The target is hemerythrin from Magelona berkeleyi.

Target sequence: MPSYKCPEPYVWDCSFRTFYQQIDEDHKGLFLATFTVAAFPFSKSALKNLNAVMIQHFVNEENIMKRAEYVGFPEHKKIHDEFLAKLAGFSCPVGQGDIDFAKQWLVDHVKNIDFKYKRQL

Starting nanobody, numbered sequentially along the chain: QVQLVESGGALVQPGGSLRLSCAASGFTFPIIIARWYRQAPGKEREWVAGMIVVYDVISYEDSVKGRFTISRDDARNTVYLQMNSLKPEDTAVYYCNVESRENYWGQGTQVTVSS

This is the structural model for those sequences.
């Protein structure tokens, strides 16, 4: 799967649009929460919030996929579950390697994995 | 030439207030993130507060929440830290950190909270 360039500053832009309103609004919040952890790696509240918004987004997105009977749902959910497990292991101060991983993961997940469901939900 | 100059540090009594300033000059690229750190003698530098300018997002270390406020004056290119209800454990040198294309640090300003 290709690796995409992270935006600088780390802000959602139209190249990430899925054209599903709830998912796109969720993604804007994920970019903000990820950037906040990257900016303030000592902030326990920023890390707690990133975990919370990621979980809620995956629940929302997975429910949309299930209702649409999206054929890629089982594989997509596995990717979500693996990331949540990795994210749950982060602790403050969040290390640069973990920050870089989370930033790159989100960009690549949206463009490589989420884009597969465009026009199918 | 990029410069960050902190000012406003002083000796104050417990319960008092101070406003720290961090005047930024010489930047050719936008300020993306502003942060305040502090370092007490014999301790490691610790993060206190920060602002992501593009999102207008603010975050605080738990022990200063509700007492400290970070803010910015775009016209003066200055970042502030309003410190209220000061405690002896807030005694430290306070450092401004600004991220643009690179990270820049000021020289620090001393805050002493003592009876």
């Amino acid at each position: 799967m290709p690796s995409y360039k992270c935006p600088e500053p780390y802000v959602w832009d139209c190249s990430f649009r899925t054209f599903y309103q709830q998912i796109d609004e969720d993604h804007k919040g994920l970019f903000l929460a990820t950037f906040t952890v990257a900016a303030f790696p000592f902030s326990k509240s920023a890390l707690k919030n990133l975990n919370a918004v990621m979980i809620q987004h995956f629940v929302n997105e997975e429910n949309i996929m299930k209702r649409a009977e999206y054929v890629g749902f089982p594989e997509h959910k596995k990717i979500h579950d693996e990331f949540l497990a990795k994210l749950a292991g982060f602790s403050c101060p969040v290390g640069q390697g973990d920050i870089d991983f989370a930033k790159q993961w989100l960009v690549d997940h949206v463009k490589n994995i989420d884009f597969k469901y465009k026009r199918q939900l | 030439q990029v410069q960050l100059v902190e000012s406003g540090g002083a000796l104050v009594q417990p319960g008092g207030s101070l406003r720290l300033s961090c005047a930024a000059s010489g930047f050719t690229f936008p300020i993306i993130i502003a942060r305040w750190y502090r370092q007490a003698p014999g301790k490691e530098r610790e993060w206190v507060a920060g602002m992501i300018v593009v999102y207008d997002v603010i975050s605080y270390e738990d022990s200063v929440k509700g007492r400290f406020t970070i803010s910015r004056d775009d016209a003066r290119n200055t970042v502030y830290l309003q410190m209220n209800s000061l405690k002896p454990e807030d005694t430290a040198v306070y450092y401004c950190n600004v991220e643009s294309r690179e990270n820049y640090w000021g020289q620090g300003t001393q805050v002493t909270v003592s009876s």

All structures and binding effects here are computed, and none of these binders has been made or measured.

## Candidate 1: S59V

The binder's Ser59, in CDR2, lies against target Phe40 and hydrogen-bonds to target Ser43. S59V likely makes the nanobody a tighter binder than the starting design, and it becomes the running best. Valine gives up the hydrogen bond but stays on Phe40, where its nonpolar branch may suit the aromatic ring.

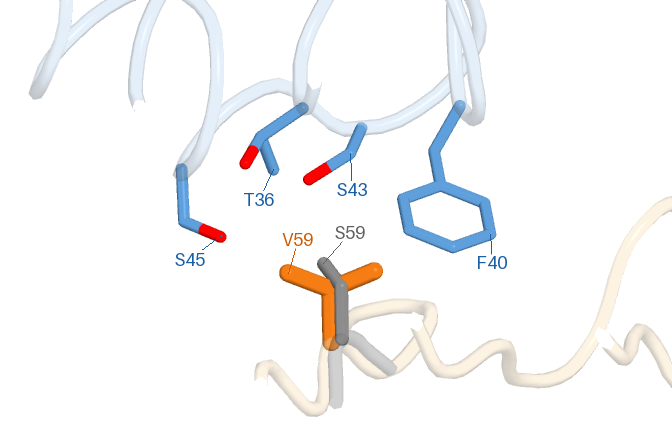
S59V near target Phe40 and Ser43, with the old side chain gray, the new one orange and target residues blue. These views use one predicted model apiece and draw its polar contacts as dashes; the text goes by what most predictions agree on, which may be fewer bonds.

## Candidate 2: I33L, G50D, V59T

The binder's Ile33, in CDR1, rests on target Phe35, Ala39 and Phe40. In CDR2, Gly50 grazes Phe40 and Val59 lies against it. The predicted annotation for these replacements is strongly affinity-reducing, and they are dropped. No reliable pose emerges. A charged aspartate beside the phenyl ring is a plausible cause, but its effect is not isolated.

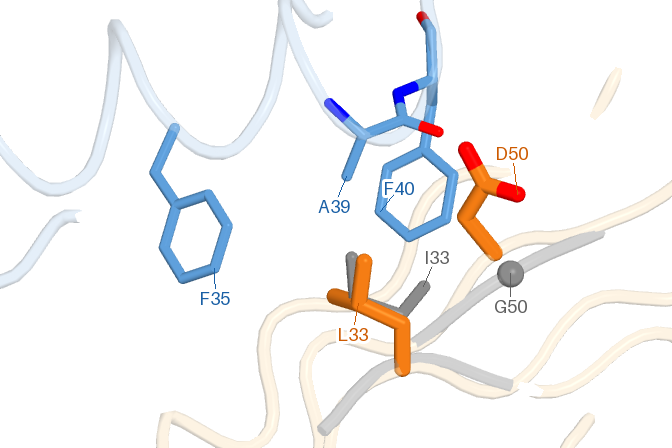
I33L and G50D laid onto the earlier pose, near target Phe35, Ala39 and Phe40.

## Candidate 3: I33V

This replacement shortens the binder's Ile33 where it meets target Phe35, Ala39 and Phe40. With the running best as the baseline, I33V keeps predicted affinity about level and is not adopted. Valine reaches the same residues, suggesting that isoleucine's extra carbon is dispensable.

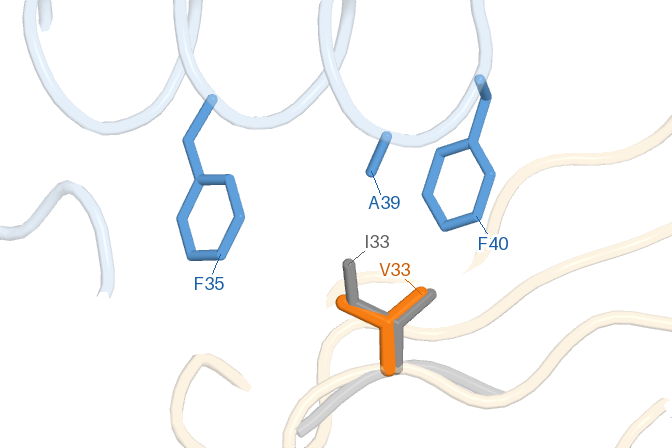
I33V beside target Phe35, Ala39 and Phe40.

## Candidate 4: I33L, I52T, V59I

Alongside binder Ile33 and Val59, this candidate changes Ile52 in CDR2, which covers target Phe35, Thr36, Ala39 and Phe40. The predicted call is that it greatly reduces binding, so the running best stands.

Leu33 retains only Ala39, and Thr52 only the phenylalanines, while Ile59 extends to target Ser43 and Ala46. Binder Val54 and Tyr55 gain contacts around the target's Pro9 loop, but Val57 leaves target Leu32. Thinner nonpolar coverage at the center probably outweighs the gains at the edges.

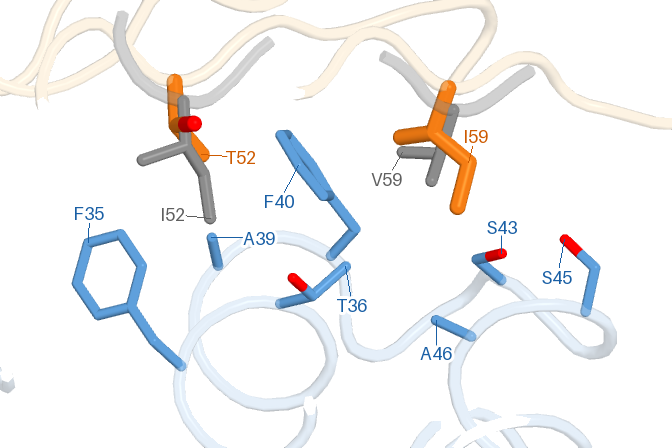
V59I and I52T among target Phe35, Thr36, Phe40 and Ser43.

## Candidate 5: R101A

The binder's Arg101, in CDR3, has no lasting contact with the target. In this model, R101A appears to leave the nanobody no better or worse at binding, and it is not kept. Alanine makes no steady contact either, consistent with a position outside the interface.

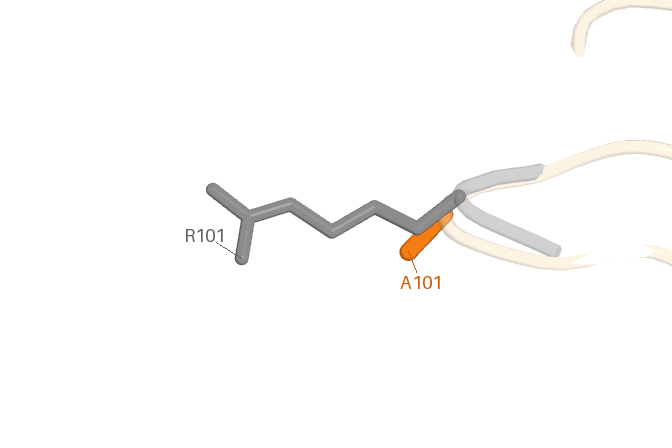
R101A, with no target residue close enough to be drawn.

## Candidate 6: I32L

The binder's Ile32, in CDR1, only brushes target Pro9 and Phe35. Relative to the running best, I32L seems to leave predicted complex formation unaffected and is set aside. Leucine settles against Pro9 and away from Phe35, apparently an even trade.

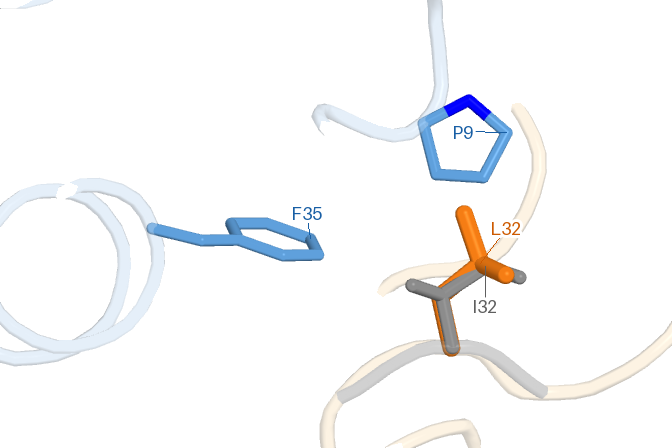
I32L near target Pro9 and Phe35.

## Candidate 7: I33V, I58K, V59T

Binder Ile33 sits on target Phe35, Ala39 and Phe40, Val59 sits on Phe40, and Ile58 in CDR2 has no steady partner. Together these replacements likely give a tighter binder, which becomes the running best.

Val33 preserves its contacts, and Lys58 stays off the target. Thr59 touches Phe40 and Ser43 and hydrogen-bonds to target Ser43 and Ser45, while binder Ile52 loses Ala39 and Tyr55 loses Phe35. Threonine offers both a methyl for the ring and a hydroxyl for the serines, though the gain cannot be assigned to it alone.

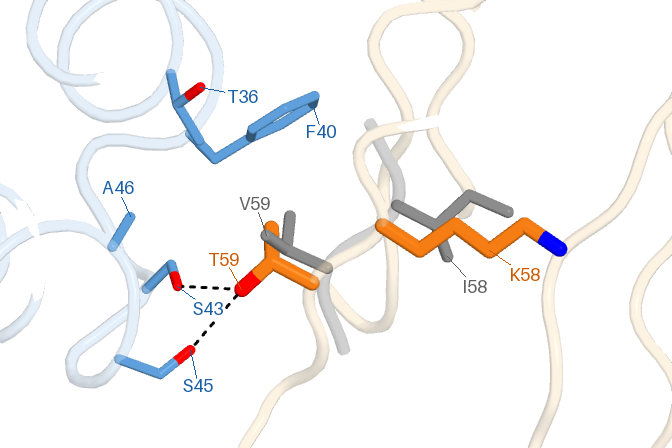
V59T and I58K, with target Phe40, Ser43 and Ser45.

## Candidate 8: V54R, Y55F

In the binder's CDR2, Val54 has no steady contact, and Tyr55 lies on target Val11 and Leu32. The predicted annotation for the pair is affinity-enhancing, and both replacements enter the running best. Arg54 just grazes Val11, and Phe55 keeps tyrosine's partners. Shedding a hydroxyl may suit this nonpolar patch, but the contacts change too little to explain the gain.

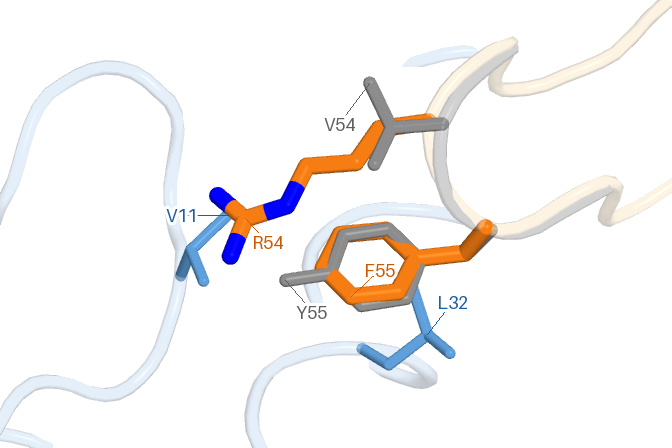
Y55F and V54R beside target Val11 and Leu32.

## Candidate 9: G50W, M51I

The binder's Gly50 and Met51, both in CDR2, touch target Phe40 only lightly. Against the running best, G50W with M51I sharply lowers predicted affinity and is discarded. The model finds no dependable pose. Tryptophan may crowd the space Phe40 occupies, although M51I could also contribute.

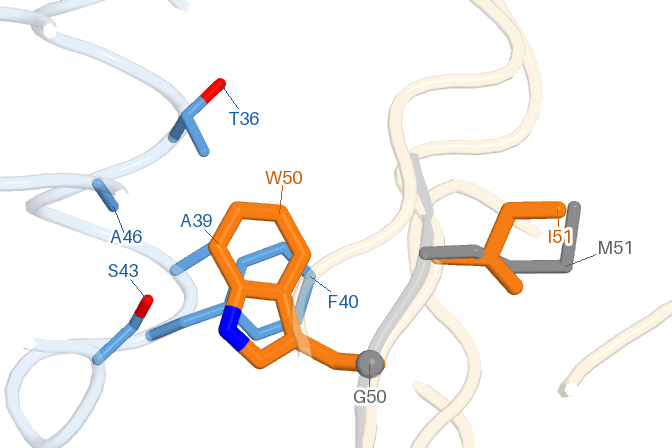
G50W and M51I laid onto the earlier pose, near target Ala39, Phe40 and Ser43.

## Candidate 10: I52S

The binder's Ile52 now spans target Phe35, Thr36 and Phe40. The predicted call for I52S is much weaker binding, so isoleucine stays.

Serine scarcely reaches the phenylalanines, and the binder's framework Trp47 also loses Phe40. Binder Phe55 picks up Phe35, and Glu99 moves away from the like-charged target Glu8, yet neither compensates. Position 52 appears to need nonpolar bulk to fill the space between the rings.

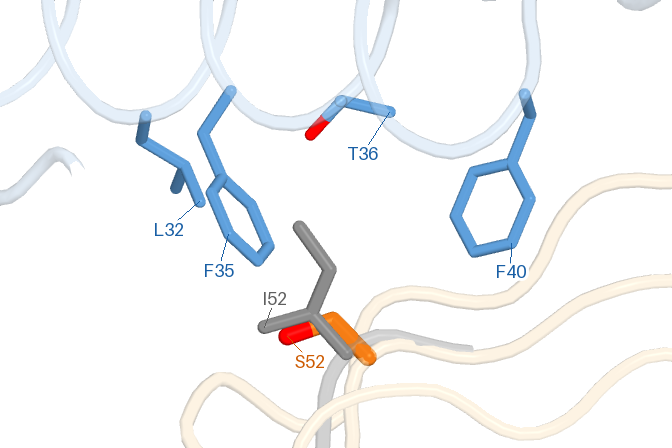
I52S facing target Phe35, Thr36 and Phe40.

## Candidate 11: G50L

Here binder Gly50, at the edge of target Phe40, changes alone. In this model, G50L appears to leave the nanobody far worse at binding, and it is dropped. No trustworthy pose forms. Leucine is chemically a good partner for phenylalanine, so the likely problem is lack of room, or a backbone that depends on glycine.

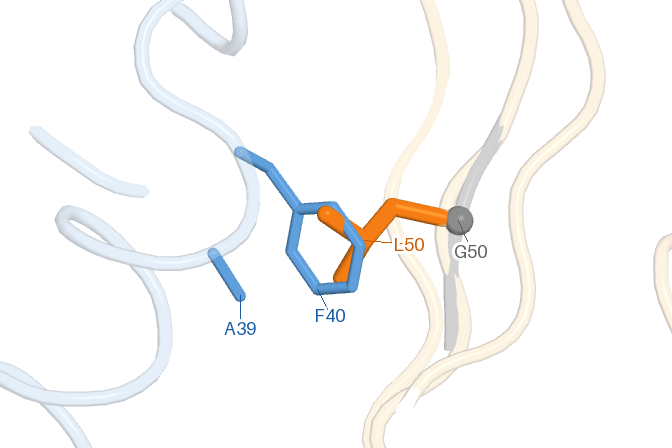
G50L laid onto the earlier pose, beside target Ala39 and Phe40.

## Candidate 12: G50L, E99Q

G50L, next to target Phe40, is now paired with a replacement of the binder's CDR3 Glu99, which sits near target Glu8. The pair seems to strongly disfavor complex formation in the prediction, and the running best is unchanged. Again the pose is unresolved. Glutamine should remove the charge repulsion, but any benefit is hidden by G50L, which is disruptive by itself.

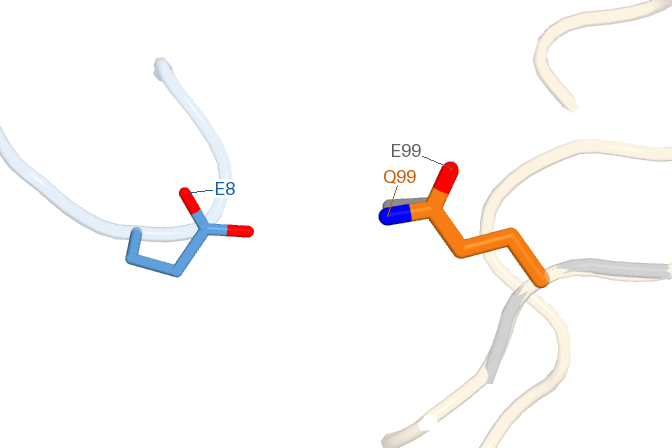
E99Q laid onto the earlier pose, near target Glu8.

## Candidate 13: T59K

The binder's Thr59 touches target Phe40 and hydrogen-bonds to Ser43 and Ser45. T59K likely makes the binder neither tighter nor looser, and threonine stays. Lysine lies along target Thr36, Phe40, Ser43 and Ala46, keeping the hydrogen bond to Ser45 but not to Ser43. Binder Asp62 also forms a salt bridge with target Lys44. The added contacts may merely offset the lost bond and the cost of ordering a flexible side chain.

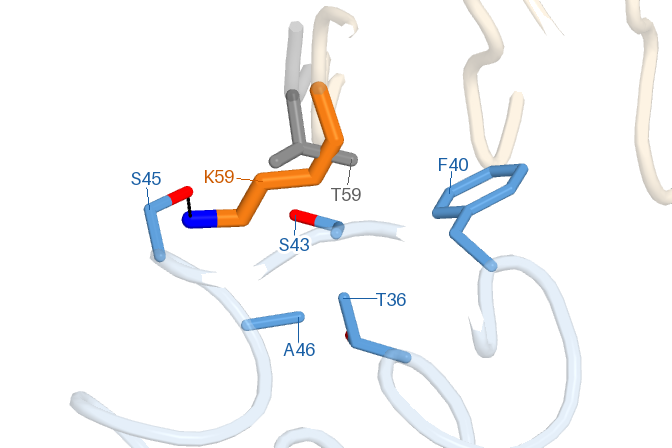
T59K among target Thr36, Phe40, Ser43, Ser45 and Ala46.

## Candidate 14: R35K

The binder's Arg35, in CDR1, hydrogen-bonds to the backbone of target Ala39 and leans on Phe40. The predicted annotation for R35K is affinity-neutral, and it is not carried forward. Lysine reproduces both interactions, so a long side chain ending in a hydrogen-bond donor seems sufficient.

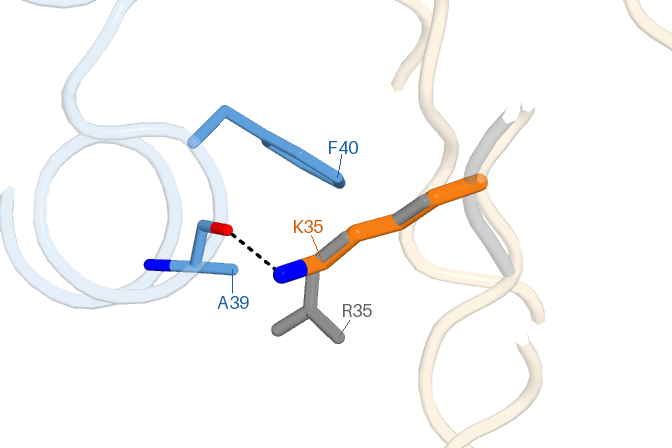
R35K beside target Ala39 and Phe40.

## Candidate 15: I32S, G50T

In the running best, binder Ile32 rests on target Phe35, and Gly50 skims Phe40. From that baseline, these replacements lower predicted affinity steeply and are not kept. The model cannot place the binder with confidence. This fits the other replacements of Gly50, so the cost of I32S itself remains unknown.

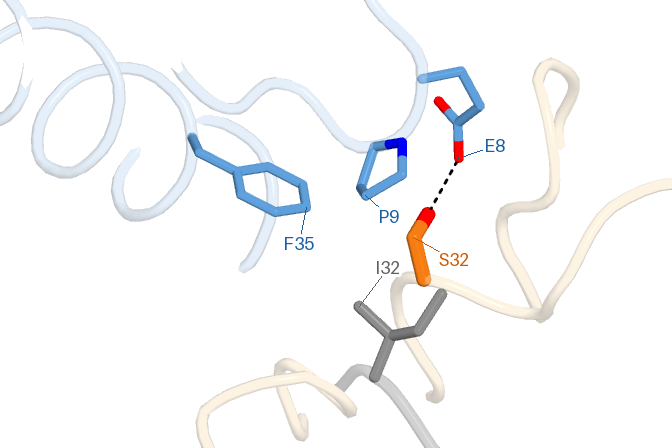
I32S near target Glu8, Pro9 and Phe35.

## Candidate 16: V33I, T59S

This candidate restores the starting residues at binder Val33, on target Phe35, Ala39 and Phe40, and at Thr59, on Phe40, Ser43 and Ser45. The predicted call is essentially no change in binding, and the running best stands. Ile33 keeps the same partners, while Ser59 holds Phe40 and the Ser43 hydrogen bond but loses Ser45. That bond thus looks dispensable, and the earlier gains involving position 59 may depend on the surrounding sequence.

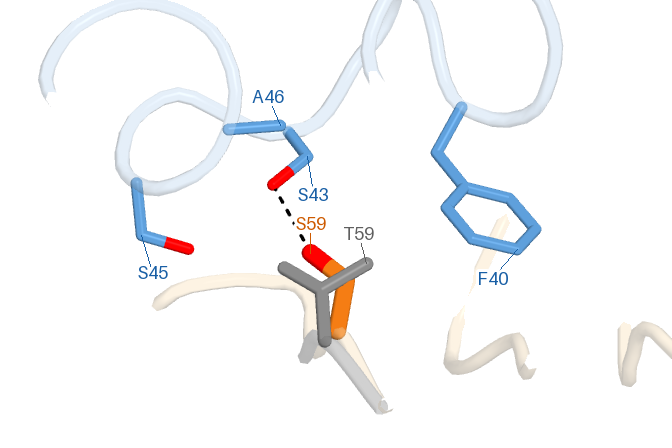
T59S near target Phe40, Ser43 and Ser45.

## Candidate 17: V33F, T59A

The same binder positions change again, Val33 on the target's phenylalanines and Ala39, and Thr59 between Phe40 and the serines. In this model, the pair appears to leave the nanobody worse at binding, and it is dropped.

Phe33 loses Phe40, and Ala59 touches Phe40 without any hydrogen bond. Binder Ile32 leaves Phe35, and Glu99 moves away from Glu8. An oversized ring at 33 may shift CDR1, or alanine may supply neither valine's bulk nor a polar group; the two cannot be separated.

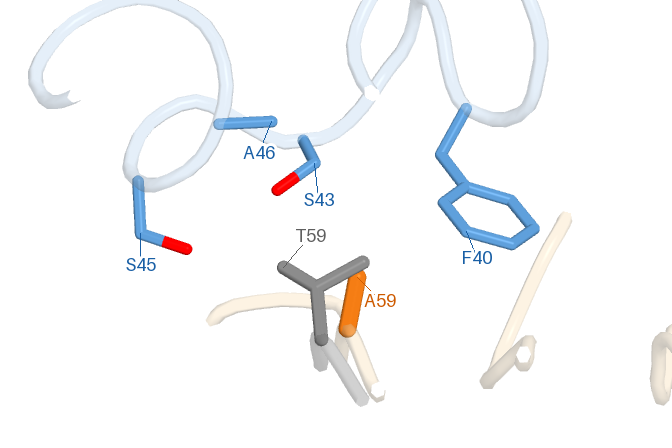
T59A near target Phe40, Ser43 and Ser45.

## Candidate 18: I52K, F55H

Binder Ile52 covers target Phe35, Thr36 and Phe40, and Phe55 covers Val11 and Leu32. Relative to the running best, these replacements seem to strongly disfavor predicted complex formation and are not adopted.

Lys52 keeps those partners and adds target Leu32, while His55 loses Val11. Binder Val33 loses Phe35, and Asp62 gains a salt bridge to target Lys44. Placing a charge and a polar ring on a nonpolar surface probably costs more than the new contacts return.

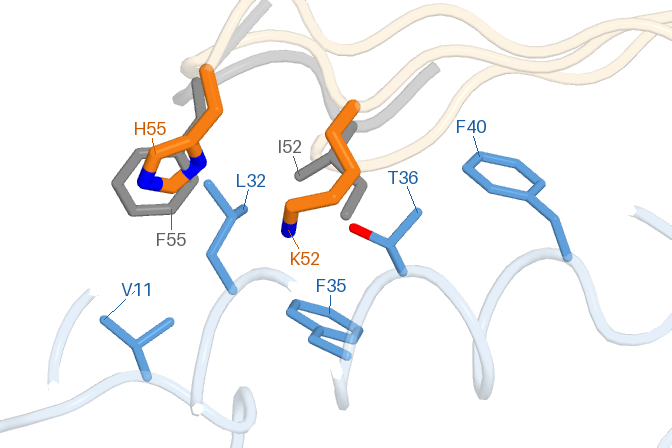
I52K and F55H against target Val11, Leu32, Phe35 and Phe40.

## The final design

Candidate 8 is the overall best, carrying I33V, V54R, Y55F, I58K and S59T. Its modelled interface is confident, and it is predicted to bind far better than the starting design.

Final sequence: QVQLVESGGALVQPGGSLRLSCAASGFTFPIIVARWYRQAPGKEREWVAGMIVRFDVKTYEDSVKGRFTISRDDARNTVYLQMNSLKPEDTAVYYCNVESRENYWGQGTQVTVSS

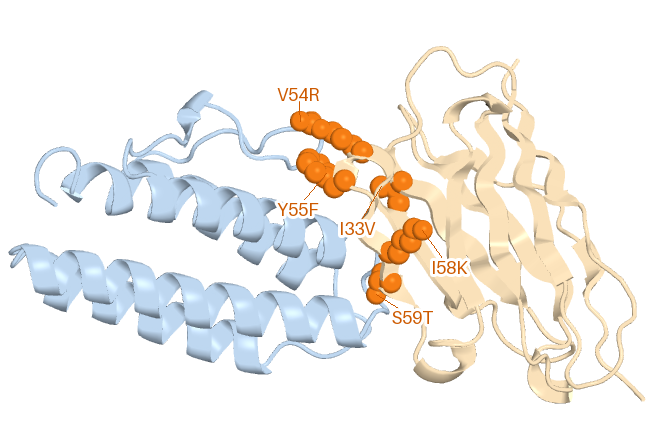
The final complex, with the target pale blue, the binder pale orange and side chains that differ from the start as orange spheres.

## What this target wants

The predictions favor nonpolar coverage of the target's helical Leu32, Phe35, Thr36 and Ala39 and the adjoining loop's Phe40. On the binder, that means isoleucine at 52 and valine or isoleucine at 33. Phe55 and Val57 cover target Leu32, with Phe55 also reaching Val11. Trp47, never varied, lies across target Phe40, Phe42 and Ser43. Arginine or lysine at 35 supplies the hydrogen bond to Ala39's backbone.

Binder position 59 is more permissive, accepting threonine, serine, lysine or valine. Position 32 takes isoleucine or leucine, and 101 tolerates alanine. Arg54 and Lys58 arrive in improved candidates, but their own contributions are unknown, as is the value of neutralizing Glu99.

Above all, the predictions favor keeping the binder's Gly50, since every candidate that replaces it lacks a reliable pose. They also argue against small or polar residues at 52 and, less certainly because other replacements accompany them, against leucine or phenylalanine at 33 and histidine at 55.